Scientist: A tyrosine on one of the target's strands stands out, flanked by valines and a methionine, with an aspartate in a nearby loop. The target is a nucleotide-binding domain-containing protein from Alphaproteobacteria, and the binder is a nanobody, numbered sequentially.

Target: MHQPTVLRSLHLQSPTWQNAEHVSRNVQVFAEYCSSQYSITRHRISSGEALPPRGGLWFDVRVNKFQTVPNDCYVRWRITNTGAVAMALNKGCGGFEKPIDAYRRWESLEYRGVHMAEAFIIRKADNRLVGFSDPFYVVIQ

Starting nanobody: EVQLVESGGGVVQPGGSLRLSCVASRITLSSRNVAWYRQTPGNQRDWLATILKIGIPVYADSVKGRFTVSRDNAKNTVYLQMNSLRPEDTALYYCRDINGDYWGQGTLVTVSS

Predicted starting complex, target first:
Amino acid sequence: MHQPTVLRSLHLQSPTWQNAEHVSRNVQVFAEYCSSQYSITRHRISSGEALPPRGGLWFDVRVNKFQTVPNDCYVRWRITNTGAVAMALNKGCGGFEKPIDAYRRWESLEYRGVHMAEAFIIRKADNRLVGFSDPFYVVIQ
Amino acid sequence: EVQLVESGGGVVQPGGSLRLSCVASRITLSSRNVAWYRQTPGNQRDWLATILKIGIPVYADSVKGRFTVSRDNAKNTVYLQMNSLRPEDTALYYCRDINGDYWGQGTLVTVSS
Repeated sequence: MHQPTVLRSLHLQSPTWQNAEHVSRNVQVFAEYCSSQYSITRHRISSGEALPPRGGLWFDVRVNKFQTVPNDCYVRWRITNTGAVAMALNKGCGGFEKPIDAYRRWESLEYRGVHMAEAFIIRKADNRLVGFSDPFYVVIQ
Repeated sequence: EVQLVESGGGVVQPGGSLRLSCVASRITLSSRNVAWYRQTPGNQRDWLATILKIGIPVYADSVKGRFTVSRDNAKNTVYLQMNSLRPEDTALYYCRDINGDYWGQGTLVTVSS
């Protein structure tokens, strides 16, 4: 069976990995709003929820709905910024970013527009993609 | 009971076009983030495109430039316009209300000569 080839856009970095023999889509991104990166108070937000341009989000990931990412894997995050200001500052293209704390990644809410967060799960032994999420949408107004 | 019903699938030659429709009952799609997915046998569903409730479309890299998602609020309908179709676009196509996690039953698209 031929796997679909991930088409590279001119504005996006190519991944450093190839697909494993089976790539799971049962990977869920969730986000919690915080007034600052180190705030104790957090609350879960829904994908596509409108948020003000202040504070930030902690993104985290689960596999098979409730499970943590296996220790023999690592995570990469792709944050894509689509607002006119982000595009003008050449920040509209998503690269692959490391987690900041365990598998989690912090992102400040700065530019108005629609942004996406995607999580990619890579097996350490052979550097192959074993899963990736649907986009989590961030709407900054 | 919430229902999403896809339609517009069929058989088309490579290079052809189709427009899929997703009609909802018991929810108002203009207040929802609605996505299109496709699935081939033996594989999980792949995300293709989303029309956000604020009216902004977002696309997967694999279909950007060929597929267009749109909404007609008067008909409570979301569309997927698919152009320049290829054999690898052959799949069962689903619409989904992302936040409510409601799915349609799918509409089959076959691209072959």

How does the first mutant, Leu52Thr with Asn99Thr, fare?

Colleague: Every structure and outcome here is computed, and none is measured. Each mutant is compared with the incumbent, the best design so far, and its changes are dropped unless it wins. The binder's Leu52, in CDR2, rests against target Val114 and that tyrosine, Tyr137, while Asn99, in CDR3, grazes target Ser46 and Ser47. Computed binding goes down, and no reliable pose emerges. Threonine may cover the hydrophobic patch less well, but either change could be responsible.

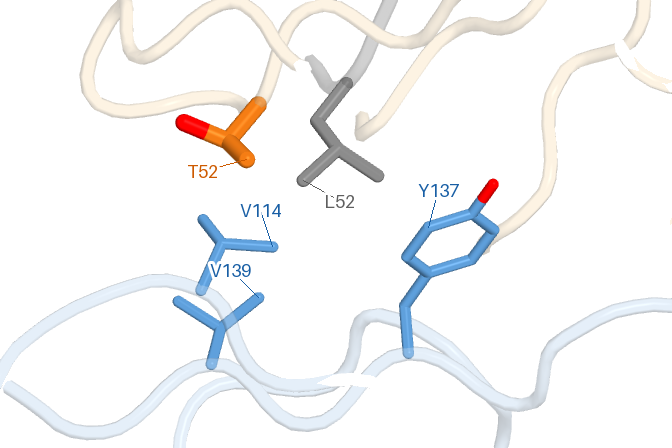
Leu52Thr near Val114, Tyr137 and Val139, with the old side chain gray, the new one orange and target residues blue. Each close-up shows one of several predicted models, with close polar atoms joined by dashes; the discussion ignores those that don't recur across predictions.

Scientist: What about Asn99Leu alone?

Colleague: This replaces the asparagine beside the target's two serines, and the mutant is predicted to bind more weakly. Its placement is uncertain, but a greasy side chain may suit that polar loop poorly.

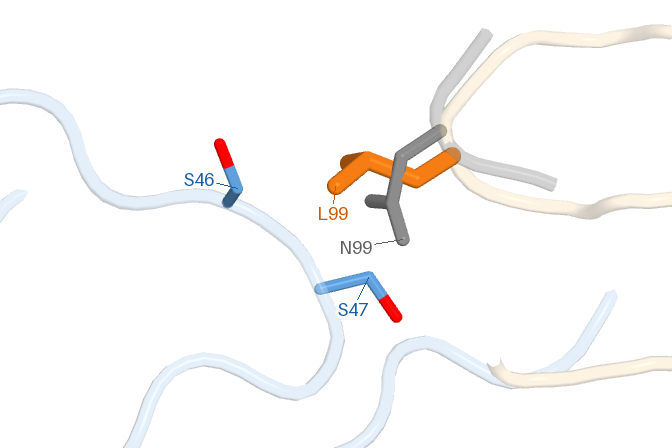
Asn99Leu with target Ser46 and Ser47.

Scientist: And Asn33His, in CDR1?

Colleague: Asn33 lightly brushes target Ser47 and Gly48. The change is a predicted loss, without a dependable pose. Perhaps a ring fits badly so near the loop's backbone.

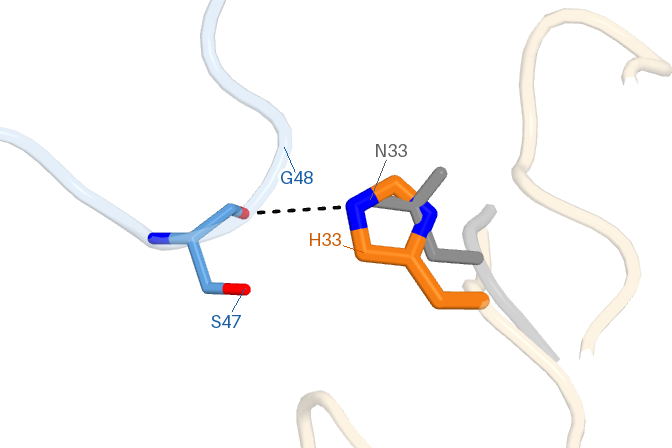
Asn33His with target Ser47 and Gly48.

Scientist: Suppose Asn33Tyr comes with Val58Pro?

Colleague: Asn33 borders that loop, and Val58, in CDR2, lies against target Val114, Met116 and Tyr137. This mutant is less likely to bind, by the model, which cannot place it firmly. Tyrosine adds bulk and proline constrains the backbone, so either might interfere.

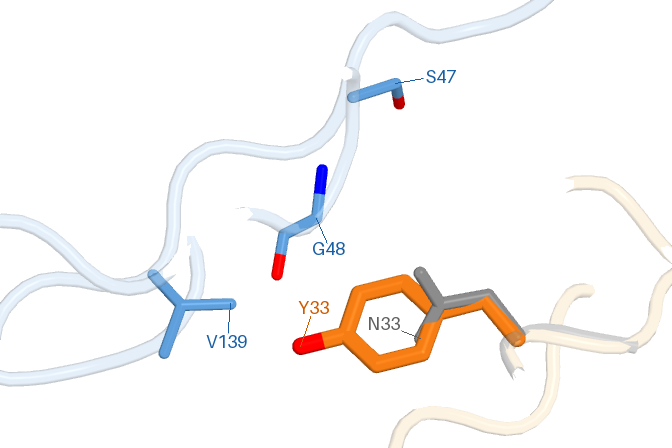
Asn33Tyr, laid onto the earlier design's pose, with target Ser47, Gly48 and Val139.

Scientist: What does Ile56Leu do?

Colleague: Ile56, in CDR2, leans on target Val114. Computed binding falls, and the pose is unresolved. Leucine is similarly hydrophobic but branches differently, and the contacts offer no clear explanation.

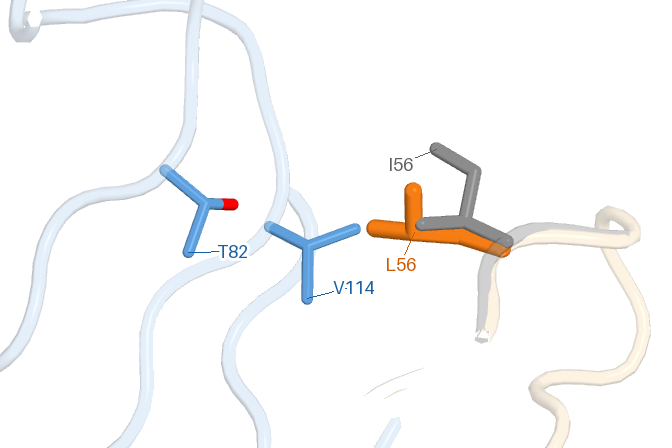
Ile56Leu, laid onto the earlier design's pose, with target Thr82 and Val114.

Scientist: And Leu52Gln?

Colleague: That replaces the leucine covering target Val114 and Tyr137, for a predicted loss. No trustworthy pose results. Glutamine and the earlier threonine are both more polar, which suggests this patch prefers a hydrocarbon partner.

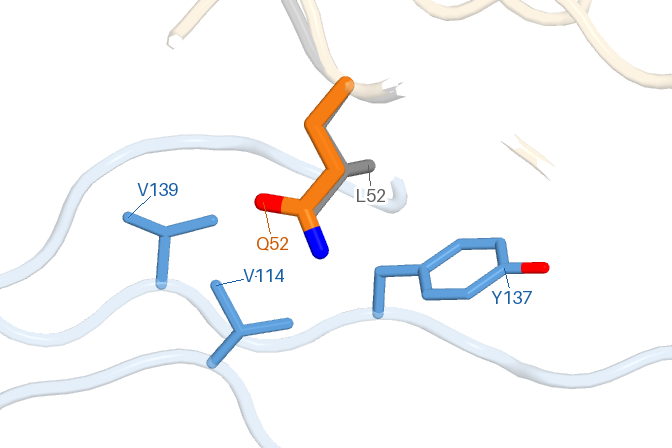
Leu52Gln, laid onto the earlier design's pose, with target Val114, Tyr137 and Val139.

Scientist: How about Ile98Asp, in CDR3?

Colleague: Ile98 sits against target Tyr137. The mutant is predicted to bind more tightly and becomes the incumbent. Asp98 only skims the tyrosine, but the pose shifts, and the binder's framework Trp47, already hydrogen-bonded to Tyr137, now presses against it too. The benefit may come from that reseating.

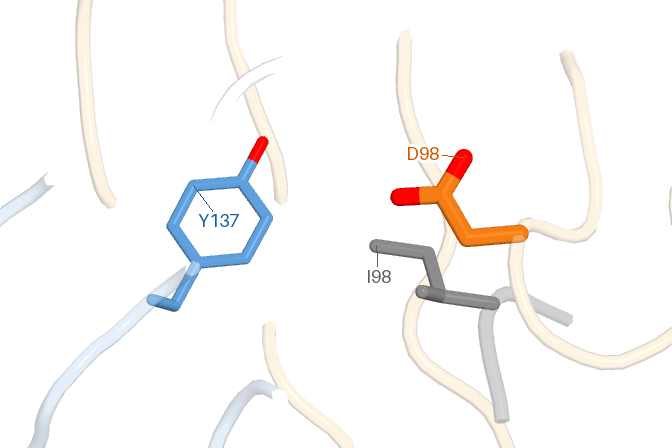
Ile98Asp with target Tyr137.

Scientist: What happens with Asn33Val plus Arg96Leu?

Colleague: In the incumbent, Asn33 hydrogen-bonds to the backbone of target Ser47, and Arg96, in CDR3, forms a salt bridge with target Asp134. Computed binding drops sharply, leaving no credible pose. Neither new side chain can make such polar contacts, though their separate effects are unknown.

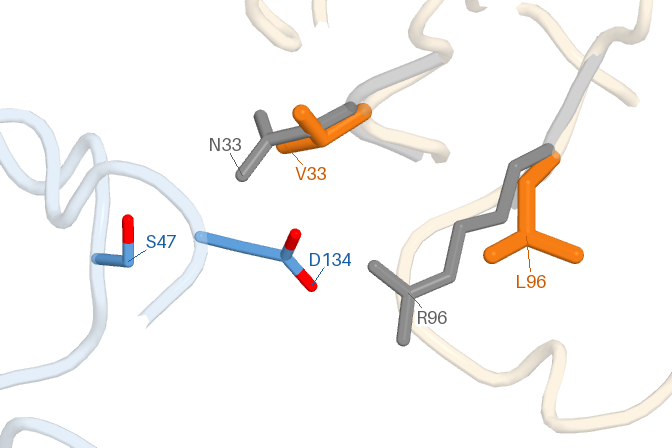
Asn33Val and Arg96Leu, laid onto the earlier design's pose, with target Ser47 and Asp134.

Scientist: And Ile54Leu with Val58Trp?

Colleague: Ile54, in CDR2, meets target Val139, and Val58 nestles against target Val114, Met116 and Tyr137. The pair brings a large predicted loss, with no settled pose. Tryptophan may be too big for valine's space, but the leucine could contribute.

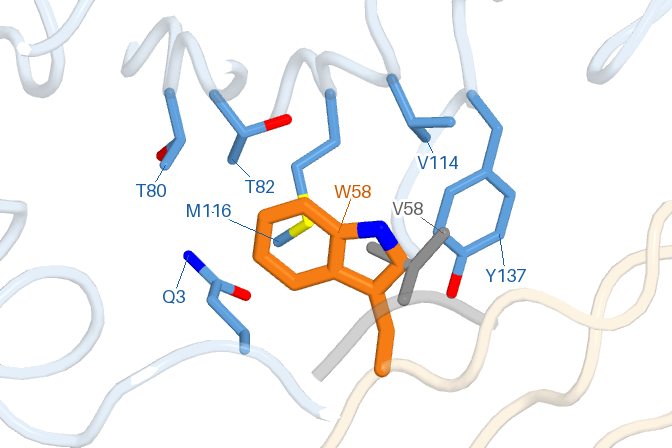
Val58Trp with target Gln3, Thr80, Thr82, Val114, Met116 and Tyr137.

Scientist: What if Ile56Leu and Asn99Thr are combined?

Colleague: Ile56 contacts target Val114, while Asn99 now has no lasting partner. This mutant is more likely to bind, by the model, so both changes join Asp98 in the incumbent. Leu56 just brushes Val114, and Thr99 makes no steady contact. Elsewhere, the binder's framework Arg45 settles against target Arg25 and gains a salt bridge with Asp134, which may explain the improvement. Both changes appeared in earlier losing mutants, so context seems to matter, and neither earns the credit alone.

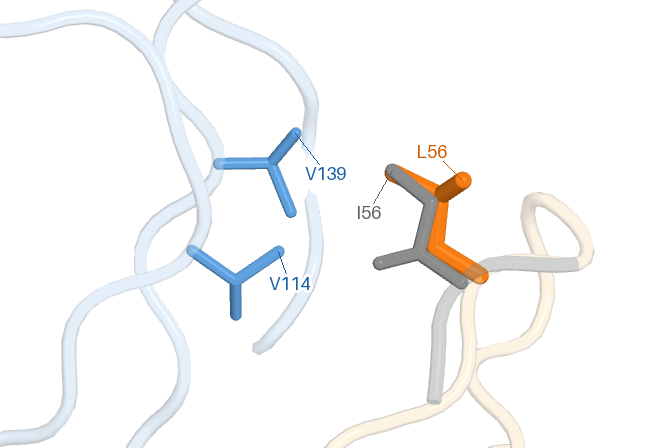
Ile56Leu with target Val114 and Val139.

Scientist: What about Asp101Ser, in CDR3?

Colleague: Asp101 has no consistent contact with the target. Computed binding goes down. Serine finds no partner either, and the binder's Arg45 loses its packing against target Arg25 and its bridge to Asp134. The aspartate may support that arrangement indirectly.

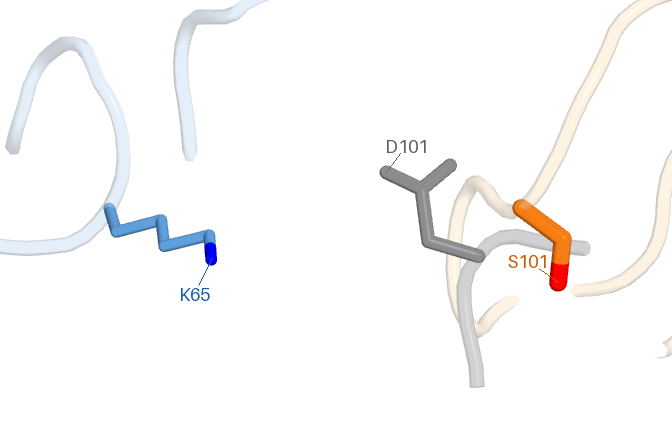
Asp101Ser with target Lys65.

Scientist: And Asp98Tyr?

Colleague: Asp98 lies at the fringe of target Ser47 and Tyr137. The mutant is predicted to bind much more weakly and has no reliable pose. Since aspartate also beats isoleucine, this position may prefer something small or negatively charged.

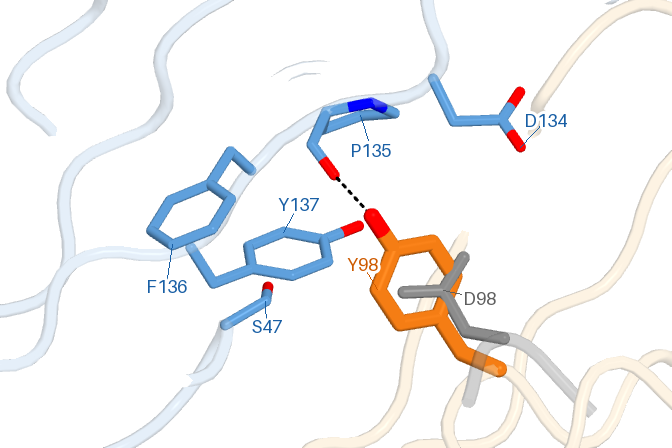
Asp98Tyr with target Ser47, Asp134, Pro135, Phe136 and Tyr137.

Scientist: How does Asn33Ser with Thr50Trp fare?

Colleague: Asn33 bonds to the backbone of target Ser47, and Thr50, in CDR2, both touches and hydrogen-bonds to target Tyr137. The predicted loss is large, and the placement uncertain. Serine might fall short of the loop, tryptophan might crowd the tyrosine, or both.

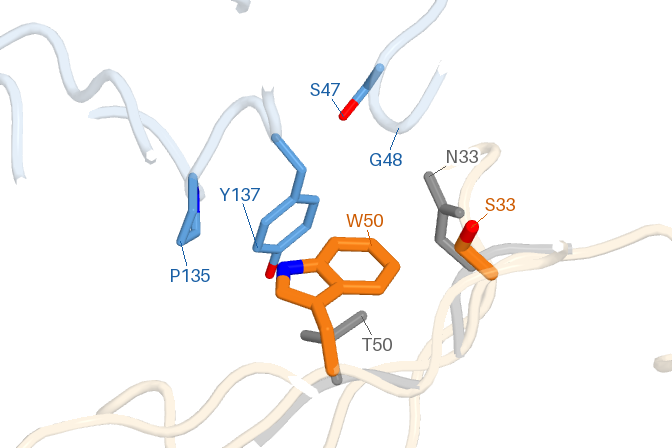
Thr50Trp and Asn33Ser, laid onto the earlier design's pose, with target Ser47, Gly48, Pro135 and Tyr137.

Scientist: And Leu56Met?

Colleague: Leu56 makes glancing contact with target Val114. Computed binding is essentially unchanged, so the incumbent keeps leucine. Methionine lies more fully against the valine, but extra contact here apparently adds little.

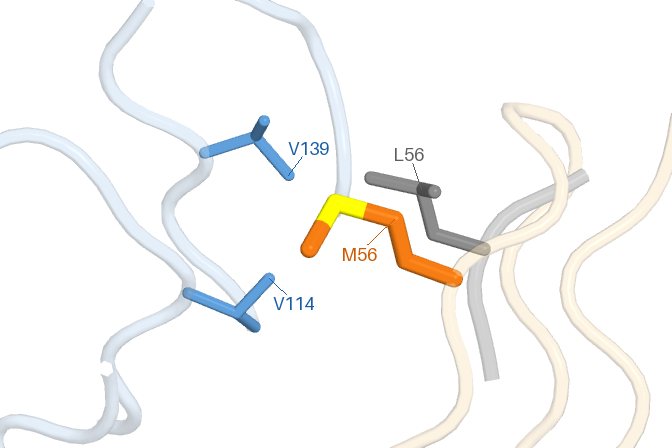
Leu56Met with target Val114 and Val139.

Scientist: What does Arg96His do?

Colleague: Arg96 holds a salt bridge to target Asp134. The change is a predicted gain, and His96 enters the incumbent. Histidine has no persistent target contact, so the contacts don't explain this. Possibly the bridge is dispensable because the binder's Tyr37 and Arg45 also engage Asp134. Arg45's bridge was absent from the incumbent when Arg96Leu was tried.

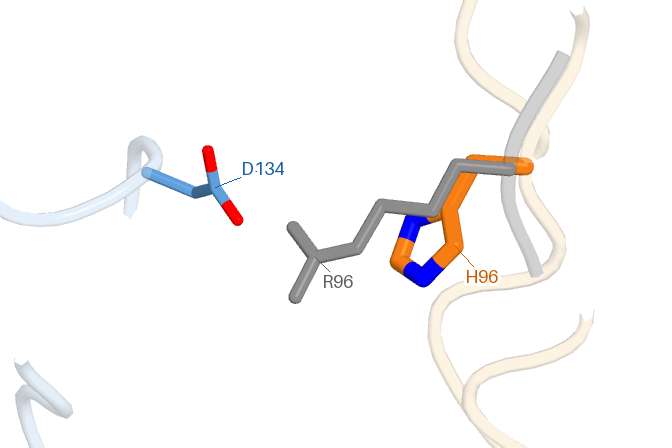
Arg96His with target Asp134.

Scientist: And Thr50Arg?

Colleague: Thr50 sits snugly against target Tyr137 and hydrogen-bonds to it. This mutant is far less likely to bind, by the model, and yields no dependable pose. Arginine, like the earlier tryptophan, is much larger than threonine, which suggests limited room.

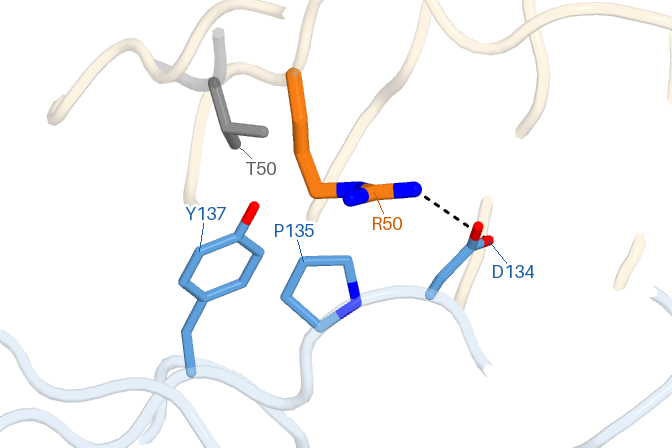
Thr50Arg with target Asp134, Pro135 and Tyr137.

Scientist: What about Lys53Ser, in CDR2?

Colleague: Lys53 skims the target loop from Ser46 to Glu49. Computed binding falls steeply. Serine makes no steady contact, and the binder's framework Gln44 loses its packing against target Val23. Lysine's reach or its attraction to Glu49 may help orient the nanobody, though such light contacts hardly account for the size of the loss.

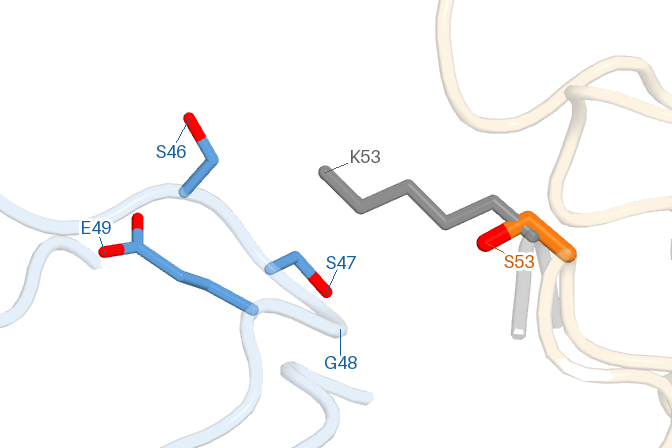
Lys53Ser with target Ser46, Ser47, Gly48 and Glu49.

Scientist: Which design comes out best overall?

Colleague: The one carrying Ile56Leu, Arg96His, Ile98Asp and Asn99Thr. It is predicted to bind far more tightly than the start, with moderate confidence in the modelled interface.

Final nanobody: EVQLVESGGGVVQPGGSLRLSCVASRITLSSRNVAWYRQTPGNQRDWLATILKIGLPVYADSVKGRFTVSRDNAKNTVYLQMNSLRPEDTALYYCHDDTGDYWGQGTLVTVSS

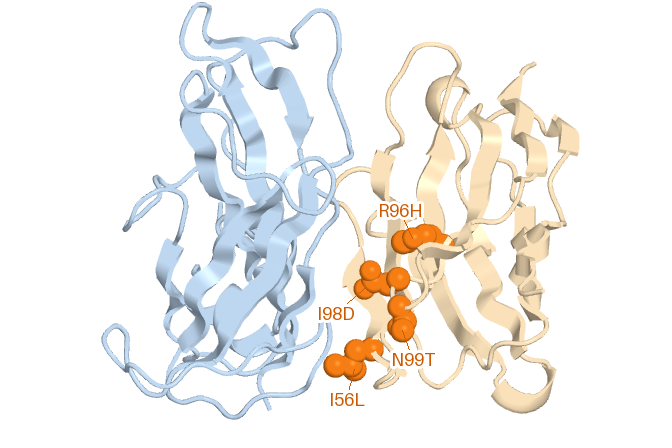
The final complex, with the target pale blue, the binder pale orange and side chains that differ from the start as orange spheres.

Scientist: So what does this target want from a binder?

Colleague: The predictions favor enclosing target Tyr137 with the binder's Trp47, a compact hydrogen-bonding Thr50 and a hydrophobic Leu52. Modest nonpolar side chains at binder positions 54, 56 and 58 cover target Val114, Met116 and Val139, with leucine and methionine about equal at 56.

Around that core, the binder's Tyr37 and Arg45 hold target Asp134, Gln44 meets target Val23 and Arg25, and Asn33 bonds to the backbone of target Ser47. These framework contacts are never changed directly, so their importance is inferred. In CDR3, the model prefers His96 and Asp98, although neither grips the target. It also favors keeping Lys53 and Asp101, despite their faint or absent contacts.

The things to avoid are bulk at binder positions 50 and 98, polarity at 52 and, less certainly, rings at 33 and 58.